The target was acylphosphatase from Salinicoccus: METRMIIVIGHVQGVGFRFSTKMIADELGITGYAENVQDYVEILATGSAEALDTFTRRVVEGASPSSSVNDYSVKQLDLDDSYKKFSTK

The starting binder was a nanobody, numbered sequentially along its chain: QLQLVETGGGLVKPGGSLRLSCVVSGFPFRFLYLAWVRQAPGKELEWVSTIDAFSGDTYYEDSVRGRFTISTDNAKNTLYLQMSSLKPEDTAVYYCARARIGAPRNIDAFSPWGQGTQVTVSS

This is the structural model for those sequences.
């Protein structure tokens, strides 16, 4: 179990991106959140390394049909298993 | 788009000091991995130093360790390379570039790059 922070910029706000990100997280058993912050989306994700690799790829390739990811960054964090589900904020 | 612009190069005598700057825009600065890479005349690219702007973790090539210091100013979106005890073999074009997580020293994975700034160490 690991925790990652993923920062995403592009056409990712107001286009169903956070909702689709939650759908992907729920499929993969990932907990955490996706939040609009300024002009980027902040994603905190806890899960197995394999689930997180799949999650990250699907999200940065464009989680929703109306969204596009122009750039992203991934940070490894200390494990945070305090979230019981994946939420949009 | 992520953009990087280097300044601060120039002519300096051996033993001297120089500070390079790289202004970064187009991505939230504090979440970037940022690096300095140099190319001496007729030589291949050589990785110099990398910093994780989030954690502050730093990495240095052995020949510059103790002489060069990489740092950031998050309020100014600026990456620095403080160079001291400069030698003629430090003469090169210095580039800043975005590095990738898991590959802080692998210049083949760096993208994008600045246009570079010339540093010349000569009597």
């Amino acid at each position: 179990m690991e925790t990652r922070m993923i920062i995403v910029i592009g056409h990712v706000q107001g286009v169903g991106f956070r909702f689709s990100t939650k759908m992907i997280a729920d499929e993969l058993g990932i907990t955490g959140y996706a939040e609009n912050v300024q002009d980027y989306v902040e994603i905190l994700a806890t899960g197995s390394a394999e689930a997180l690799d799949t999650f990250t790829r699907r999200v940065v390739e464009g989680a929703s049909p109306s969204s596009s990811v122009n750039d992203y960054s991934v940070k490894q964090l200390d494990l945070d298993d305090s979230y019981k589900k994946f939420s949009t904020k | 788009q992520l953009q990087l612009v280097e300044t601060g190069g120039g002519l300096v005598k051996p033993g001297g000091s120089l500070r390079l700057s790289c202004v970064v825009s187009g991505f939230p600065f504090r979440f970037l991995y940022l690096a300095w890479v140099r190319q001496a005349p007729g030589k291949e690219l050589e990785w110099v130093s990398t910093i994780d702007a989030f954690s502050g973790d730093t990495y240095y090539e052995d020949s510059v360790r103790g002489r060069f210091t990489i740092s950031t100013d998050n309020a100014k979106n600026t990456l620095y390379l403080q160079m001291s005890s400069l030698k003629p073999e430090d003469t090169a074009v210095y580039y800043c570039a975005r590095a990738r997580i898991g590959a802080p020293r692998n210049i083949d994975a760096f993208s994008p790059w600045g246009q570079g700034t010339q540093v010349t160490v000569s009597s």

All structures and outcomes came from computational prediction, and nothing was measured in the lab.

## Round 1

The binder was mutated from F to R at position 31 (CDR1) and I to V at position 101 (CDR3). F31 had rested against target M5, I7 and K75, with backbone hydrogen bonds to S73 and K75, while I101 had contacted K75. The pair was predicted to be strongly deleterious, and no reliable binding arrangement emerged. Arginine probably suited the nonpolar patch beside a lysine poorly, although valine may have contributed.

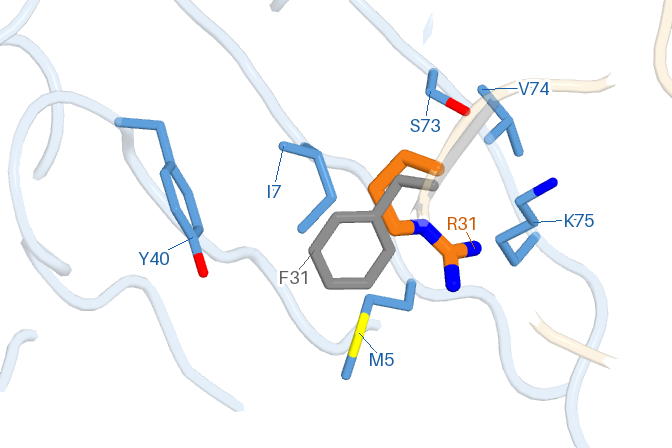
F to R at position 31, overlaid on the earlier pose near target M5, I7 and K75, with the old side chain gray, the new one orange and target residues blue. Here and below, any dashes link polar atoms that lie close in one sampled model; the text counts only contacts that most of the models share.

## Round 2

This round combined F to Y at position 27 (CDR1) with R to H at position 98 (CDR3). F27 had nestled among target I7, I9, D71, Y72 and S73. R98 had formed a salt bridge with target D71 and a hydrogen bond to the Y72 backbone. The prediction was strongly deleterious, leaving the binder's placement uncertain. Burying tyrosine's hydroxyl may have been costly, and the shorter, mostly uncharged histidine was unlikely to preserve the salt bridge.

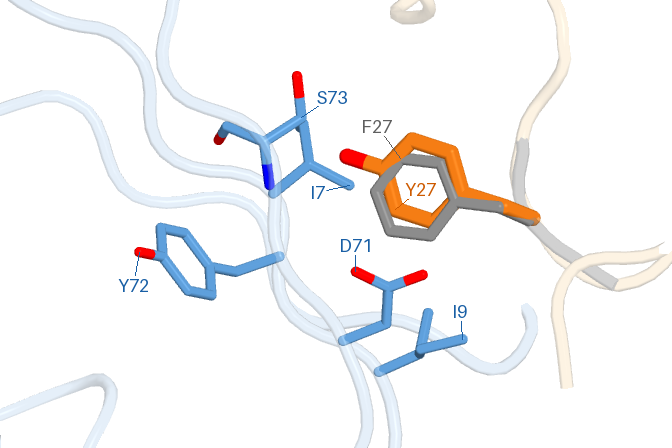
F to Y at position 27, overlaid on the earlier pose near target I7, I9 and Y72.

## Round 3

The mutations were P to A at position 28 (CDR1), which had contacted target Y40, and R to K at position 98, the partner of target D71 and Y72. They were predicted to be severely deleterious, and new contacts could not be assigned. Lysine kept the charge, suggesting that arginine's branched hydrogen-bonding group, proline's rigid ring or both mattered.

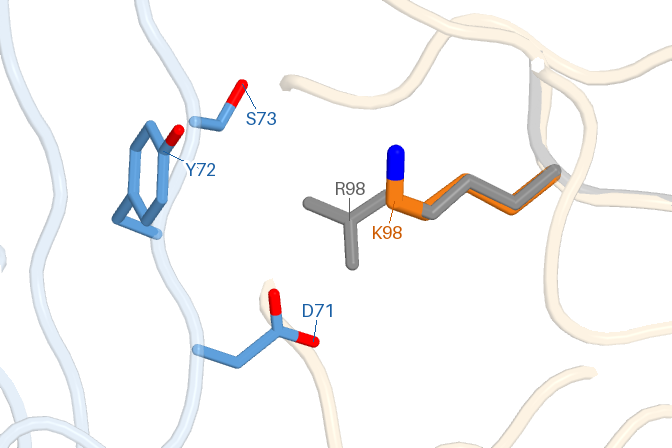
R to K at position 98, overlaid on the earlier pose near target D71, Y72 and S73.

## Round 4

L to V at position 34 (CDR1) accompanied I to P at position 101. L34 had no consistent target contact, whereas I101 had leaned on target K75. The combination was predicted to be beneficial, and both mutations were carried forward in the reference, the best design so far.

P101 only grazed target V74. Binder Y33 exchanged packing against target K75 for a hydrogen bond to it, and binder F31 lost its backbone hydrogen bonds. These contacts did not readily explain the gain; proline may have stiffened CDR3, or valine may have adjusted the packing beneath CDR1.

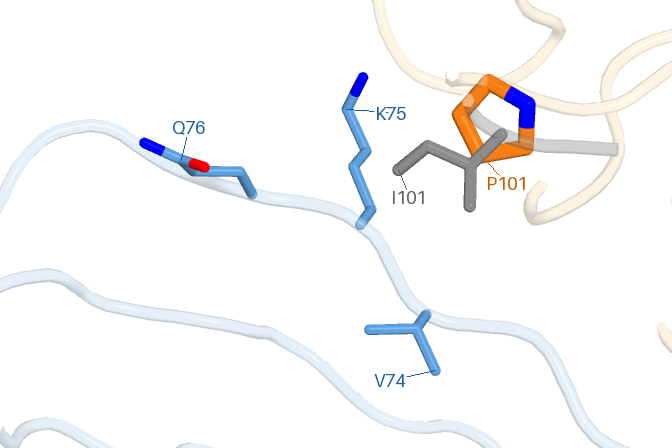
I to P at position 101, beside target V74, K75 and Q76.

## Round 5

The new reference received F to Q at position 27 and Y to I at position 33 (CDR1). F27 had covered the patch around target I7 and I9, and Y33 had hydrogen-bonded to target K75. A strongly deleterious effect was predicted, with no dependable pose. Both mutations plausibly mismatched their surroundings, placing an amide against nonpolar residues and a hydrocarbon near a charged amine.

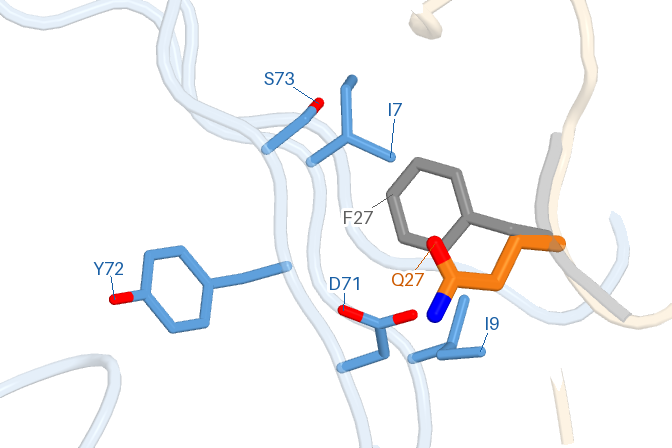
F to Q at position 27, overlaid on the earlier pose near target I7, I9 and Y72.

## Round 6

CDR3 was changed from R to Y at position 98 and P to G at position 101. R98 had engaged target D71 and Y72, and P101 had brushed target V74. This was predicted to be highly deleterious, and the complex was poorly defined. Loss of the salt bridge was a likely cause, perhaps compounded by glycine loosening the loop.

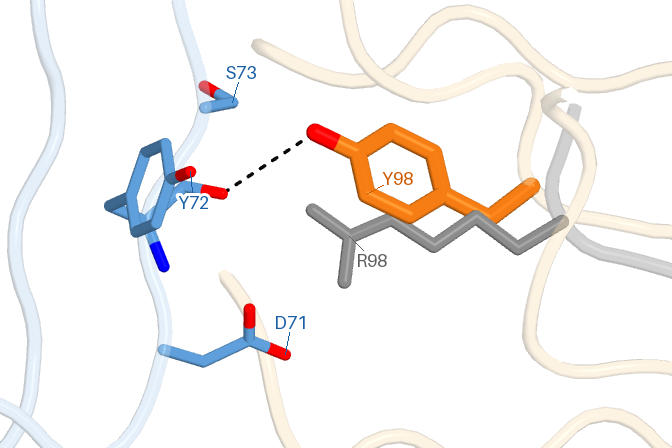
R to Y at position 98, beside target D71, Y72 and S73.

## Round 7

R to Y at position 30 (CDR1) was paired with F to D at position 54 (CDR2). R30 had hydrogen-bonded to target Y40, and F54 had lain against target K75. The prediction was strongly deleterious, without a trustworthy pose. Although aspartate can pair with lysine, this apparently could not offset losing the aromatic ring, the arginine or both.

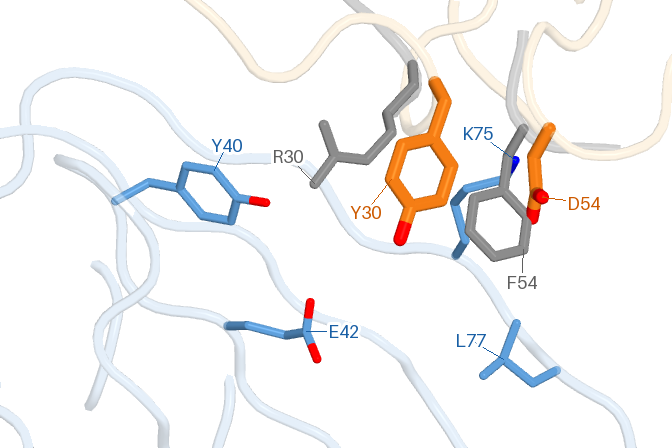
F to D at position 54 and R to Y at position 30, with target Y40, E42, K75 and L77.

## Round 8

Both mutations lay in CDR2: S to N at position 55, which had lightly touched target K75, and D to K at position 57, which had no persistent contact. They were predicted to be deleterious. N55 still only grazed K75 and K57 found no steady partner, so contacts did not explain the decline. Added positive charge on a loop facing a lysine may have been unfavorable.

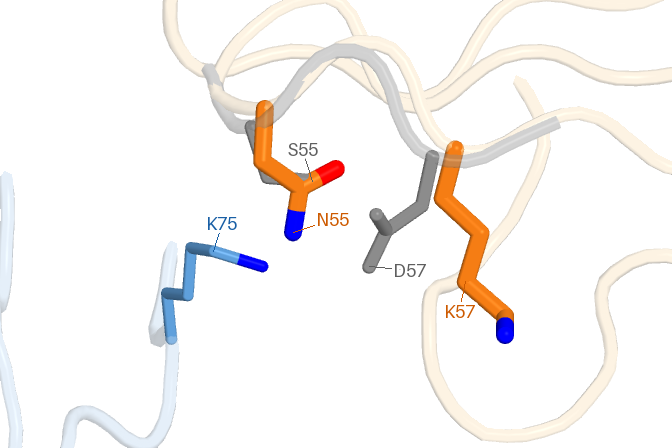
S to N at position 55 and D to K at position 57, with target K75.

## Round 9

S to N at position 55, on the fringe of target K75, was next combined with R to Y at position 98, which had bonded to target D71 and Y72. The effect was predicted to be severely deleterious, and the binder could not be placed reliably. Since N55 had been compatible with a defined pose in round 8, losing R98 was the likelier cause.

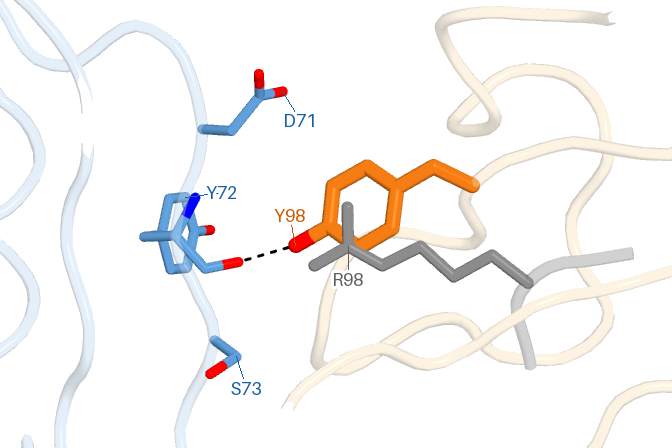
R to Y at position 98, near target D71, Y72 and S73.

## Round 10

CDR1 received F to V at both positions 27 and 31. F27 had occupied the patch around target I7 and I9, while F31 in the reference contacted target I7 and Y40. Together the mutations were predicted to be strongly deleterious, with no clear interface. Valine retained nonpolar character but probably lacked the reach and broad face of the rings.

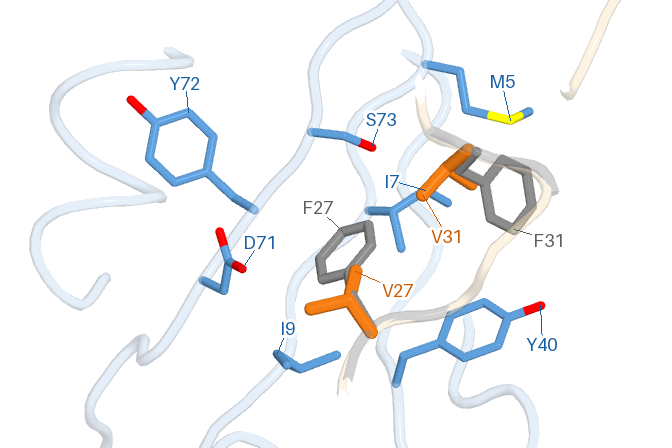
F to V at positions 27 and 31, overlaid on the earlier pose near target I7, I9 and Y40.

## Round 11

This variant carried F to Q at position 31 and Y to L at position 33. F31 had met target I7 and Y40, and Y33 had hydrogen-bonded to target K75. The predicted effect was highly deleterious, and the binding geometry was unresolved. Glutamine may have covered the nonpolar surface poorly, while leucine's side chain could not hydrogen-bond to the lysine.

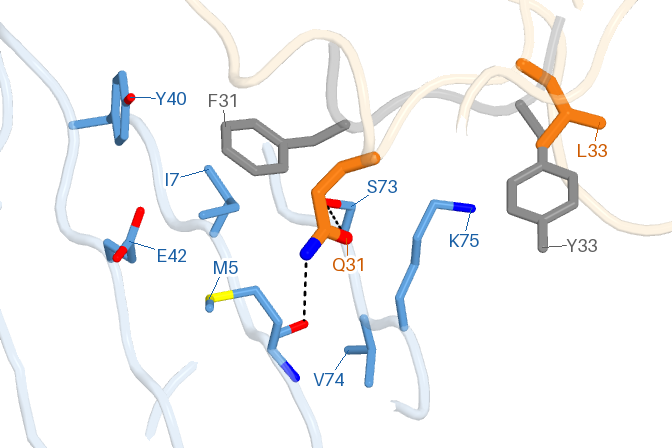
F to Q at position 31 and Y to L at position 33, near target I7, Y40 and K75.

## Round 12

P to A at position 28 was tested with S to Y at position 55. P28 had sat against target Y40, and S55 had skimmed target K75. The pair was predicted to be strongly deleterious and gave no reliable pose. Alanine at this position had also featured in round 3, hinting that proline mattered, but crowding by tyrosine was also plausible.

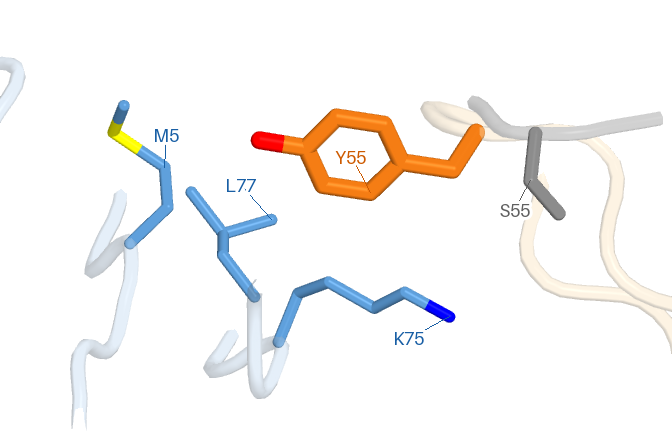
S to Y at position 55, near target M5, K75 and L77.

## Round 13

The mutations were F to Q at position 54, which had lain along target K75, and R to Y at position 98, which had held target D71 and Y72. A severely deleterious effect was predicted, with contacts too uncertain to interpret. The binder had probably lost nonpolar packing in one place and charge pairing in another.

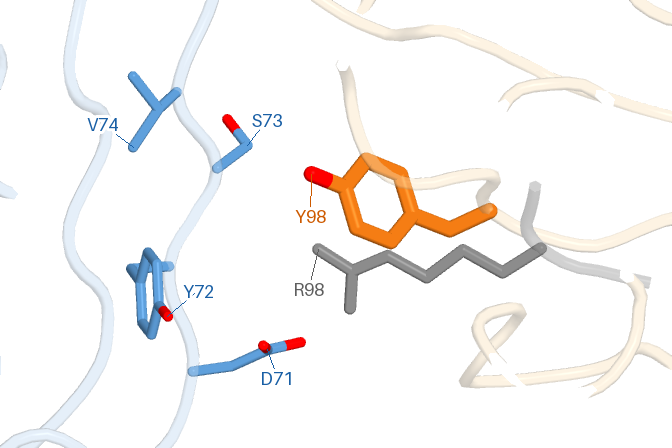
R to Y at position 98, with target D71 through V74.

## Round 14

F to Y at position 27 was joined by F to S at position 54. The original rings had contacted the target's I7 and I9 patch and K75, respectively. This was predicted to be strongly deleterious, and no convincing complex resulted. The added hydroxyl may have fitted the patch poorly, and serine was probably too small to replace the packing against lysine.

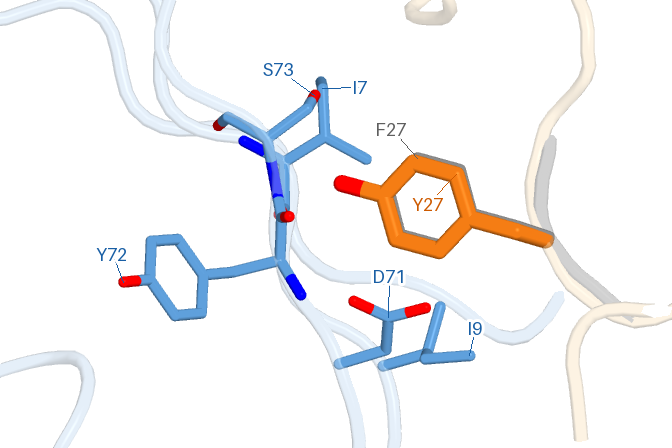
F to Y at position 27, overlaid on the earlier pose beside target I7, I9 and D71 through S73.

## Round 15

This round made F to W at position 27 and F to I at position 31, whose rings had together covered a surface including target I7, I9 and Y40. The mutations were predicted to be highly deleterious, leaving the pose in doubt. Both replacements were hydrophobic, suggesting that size and shape mattered at one or both sites.

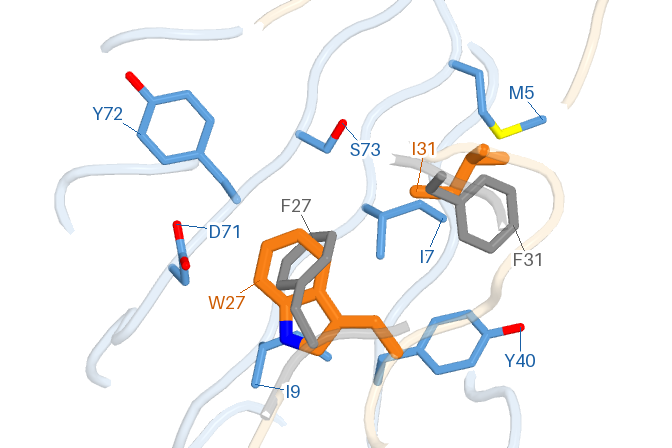
F to W at position 27 and F to I at position 31, near target I7, I9 and Y40.

## Round 16

R to L at position 30 accompanied R to Y at position 98. R30 had hydrogen-bonded to target Y40, and R98 had bonded to target D71 and Y72. The prediction was strongly deleterious, with no settled placement. Lost polar contacts were the likely reason, consistent with the other Y98 variants, although that mutation was never tested alone.

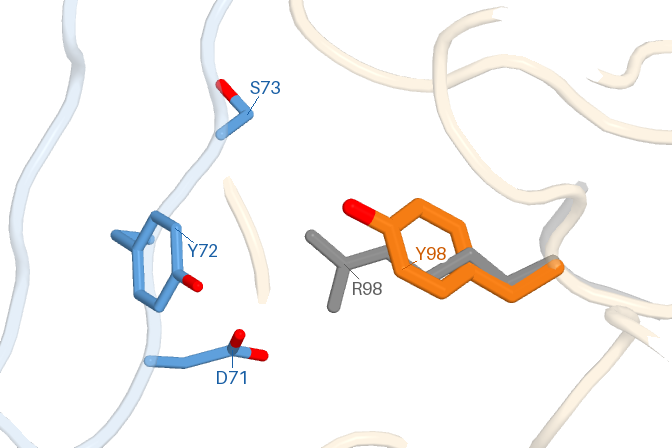
R to Y at position 98, overlaid on the earlier pose near target D71, Y72 and S73.

## Round 17

The reference was mutated from Y to D at position 33 and A to S at position 103 (CDR3). Y33 had hydrogen-bonded to target K75, while A103 had no consistent target contact. The pair was predicted to be beneficial, and this variant became the reference.

D33 formed a salt bridge with target K75, and binder F31 regained its backbone hydrogen bonds to target S73 and K75. The smaller, charged aspartate probably complemented the lysine while letting CDR1 settle against the strand. S103 made no steady contact, but an indirect contribution could not be excluded.

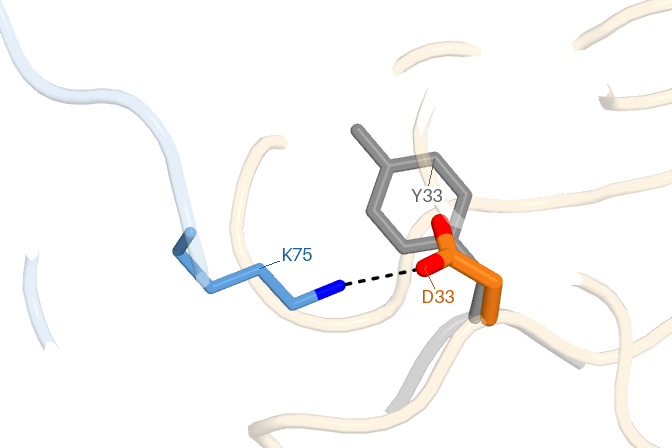
Y to D at position 33, beside target K75.

## Round 18

CDR2 received D to Q at position 52 and F to E at position 54. D52 had formed a salt bridge with target K75, and F54 had rested on target K75 and L77. The change was predicted to be strongly deleterious. Q52 merely brushed K75, E54 had no stable contact, and binder F31 lost its backbone hydrogen bond to target S73. Relocating the negative charge apparently replaced neither the salt bridge nor the aromatic packing.

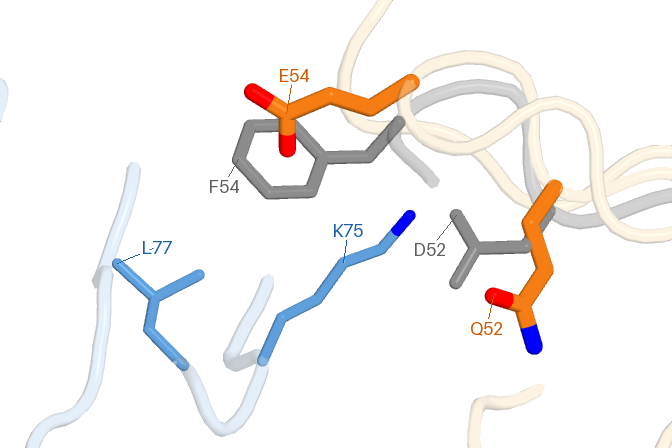
F to E at position 54 and D to Q at position 52, with target K75 and L77.

## The resulting design

The best design was the round 17 variant, predicted to be far better than the start, with moderate confidence in its interface. It carried Y to D at position 33, L to V at position 34, I to P at position 101 and A to S at position 103.

Its sequence was: QLQLVETGGGLVKPGGSLRLSCVVSGFPFRFLDVAWVRQAPGKELEWVSTIDAFSGDTYYEDSVRGRFTISTDNAKNTLYLQMSSLKPEDTAVYYCARARPGSPRNIDAFSPWGQGTQVTVSS

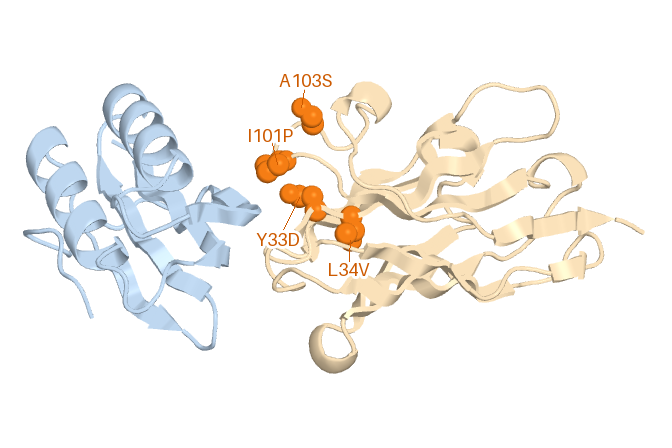
The final complex, with the target pale blue, the binder pale orange and side chains differing from the start shown as orange spheres.

## What the predictions favored

Against the target's strands, the predictions favored binder F27 over target I7, I9 and D71 through S73, P28 against I9 and Y40, and F31 against I7 and Y40, with its backbone bonded to S73 and K75. Target K75 was best met by acidic binder D33 and D52, with aromatic F54 covering it and neighboring L77. Binder R98 complemented target D71 and the Y72 backbone. Binder V34, P101 and S103 accompanied gains despite little or no contact.

Because mutations came in pairs, individual preferences remained inferences. The predictions argued against resizing or adding polarity to binder F27 and F31, replacing P28 or R98, placing aliphatic residues at position 33, neutralizing D52, or exchanging F54 for a polar side chain.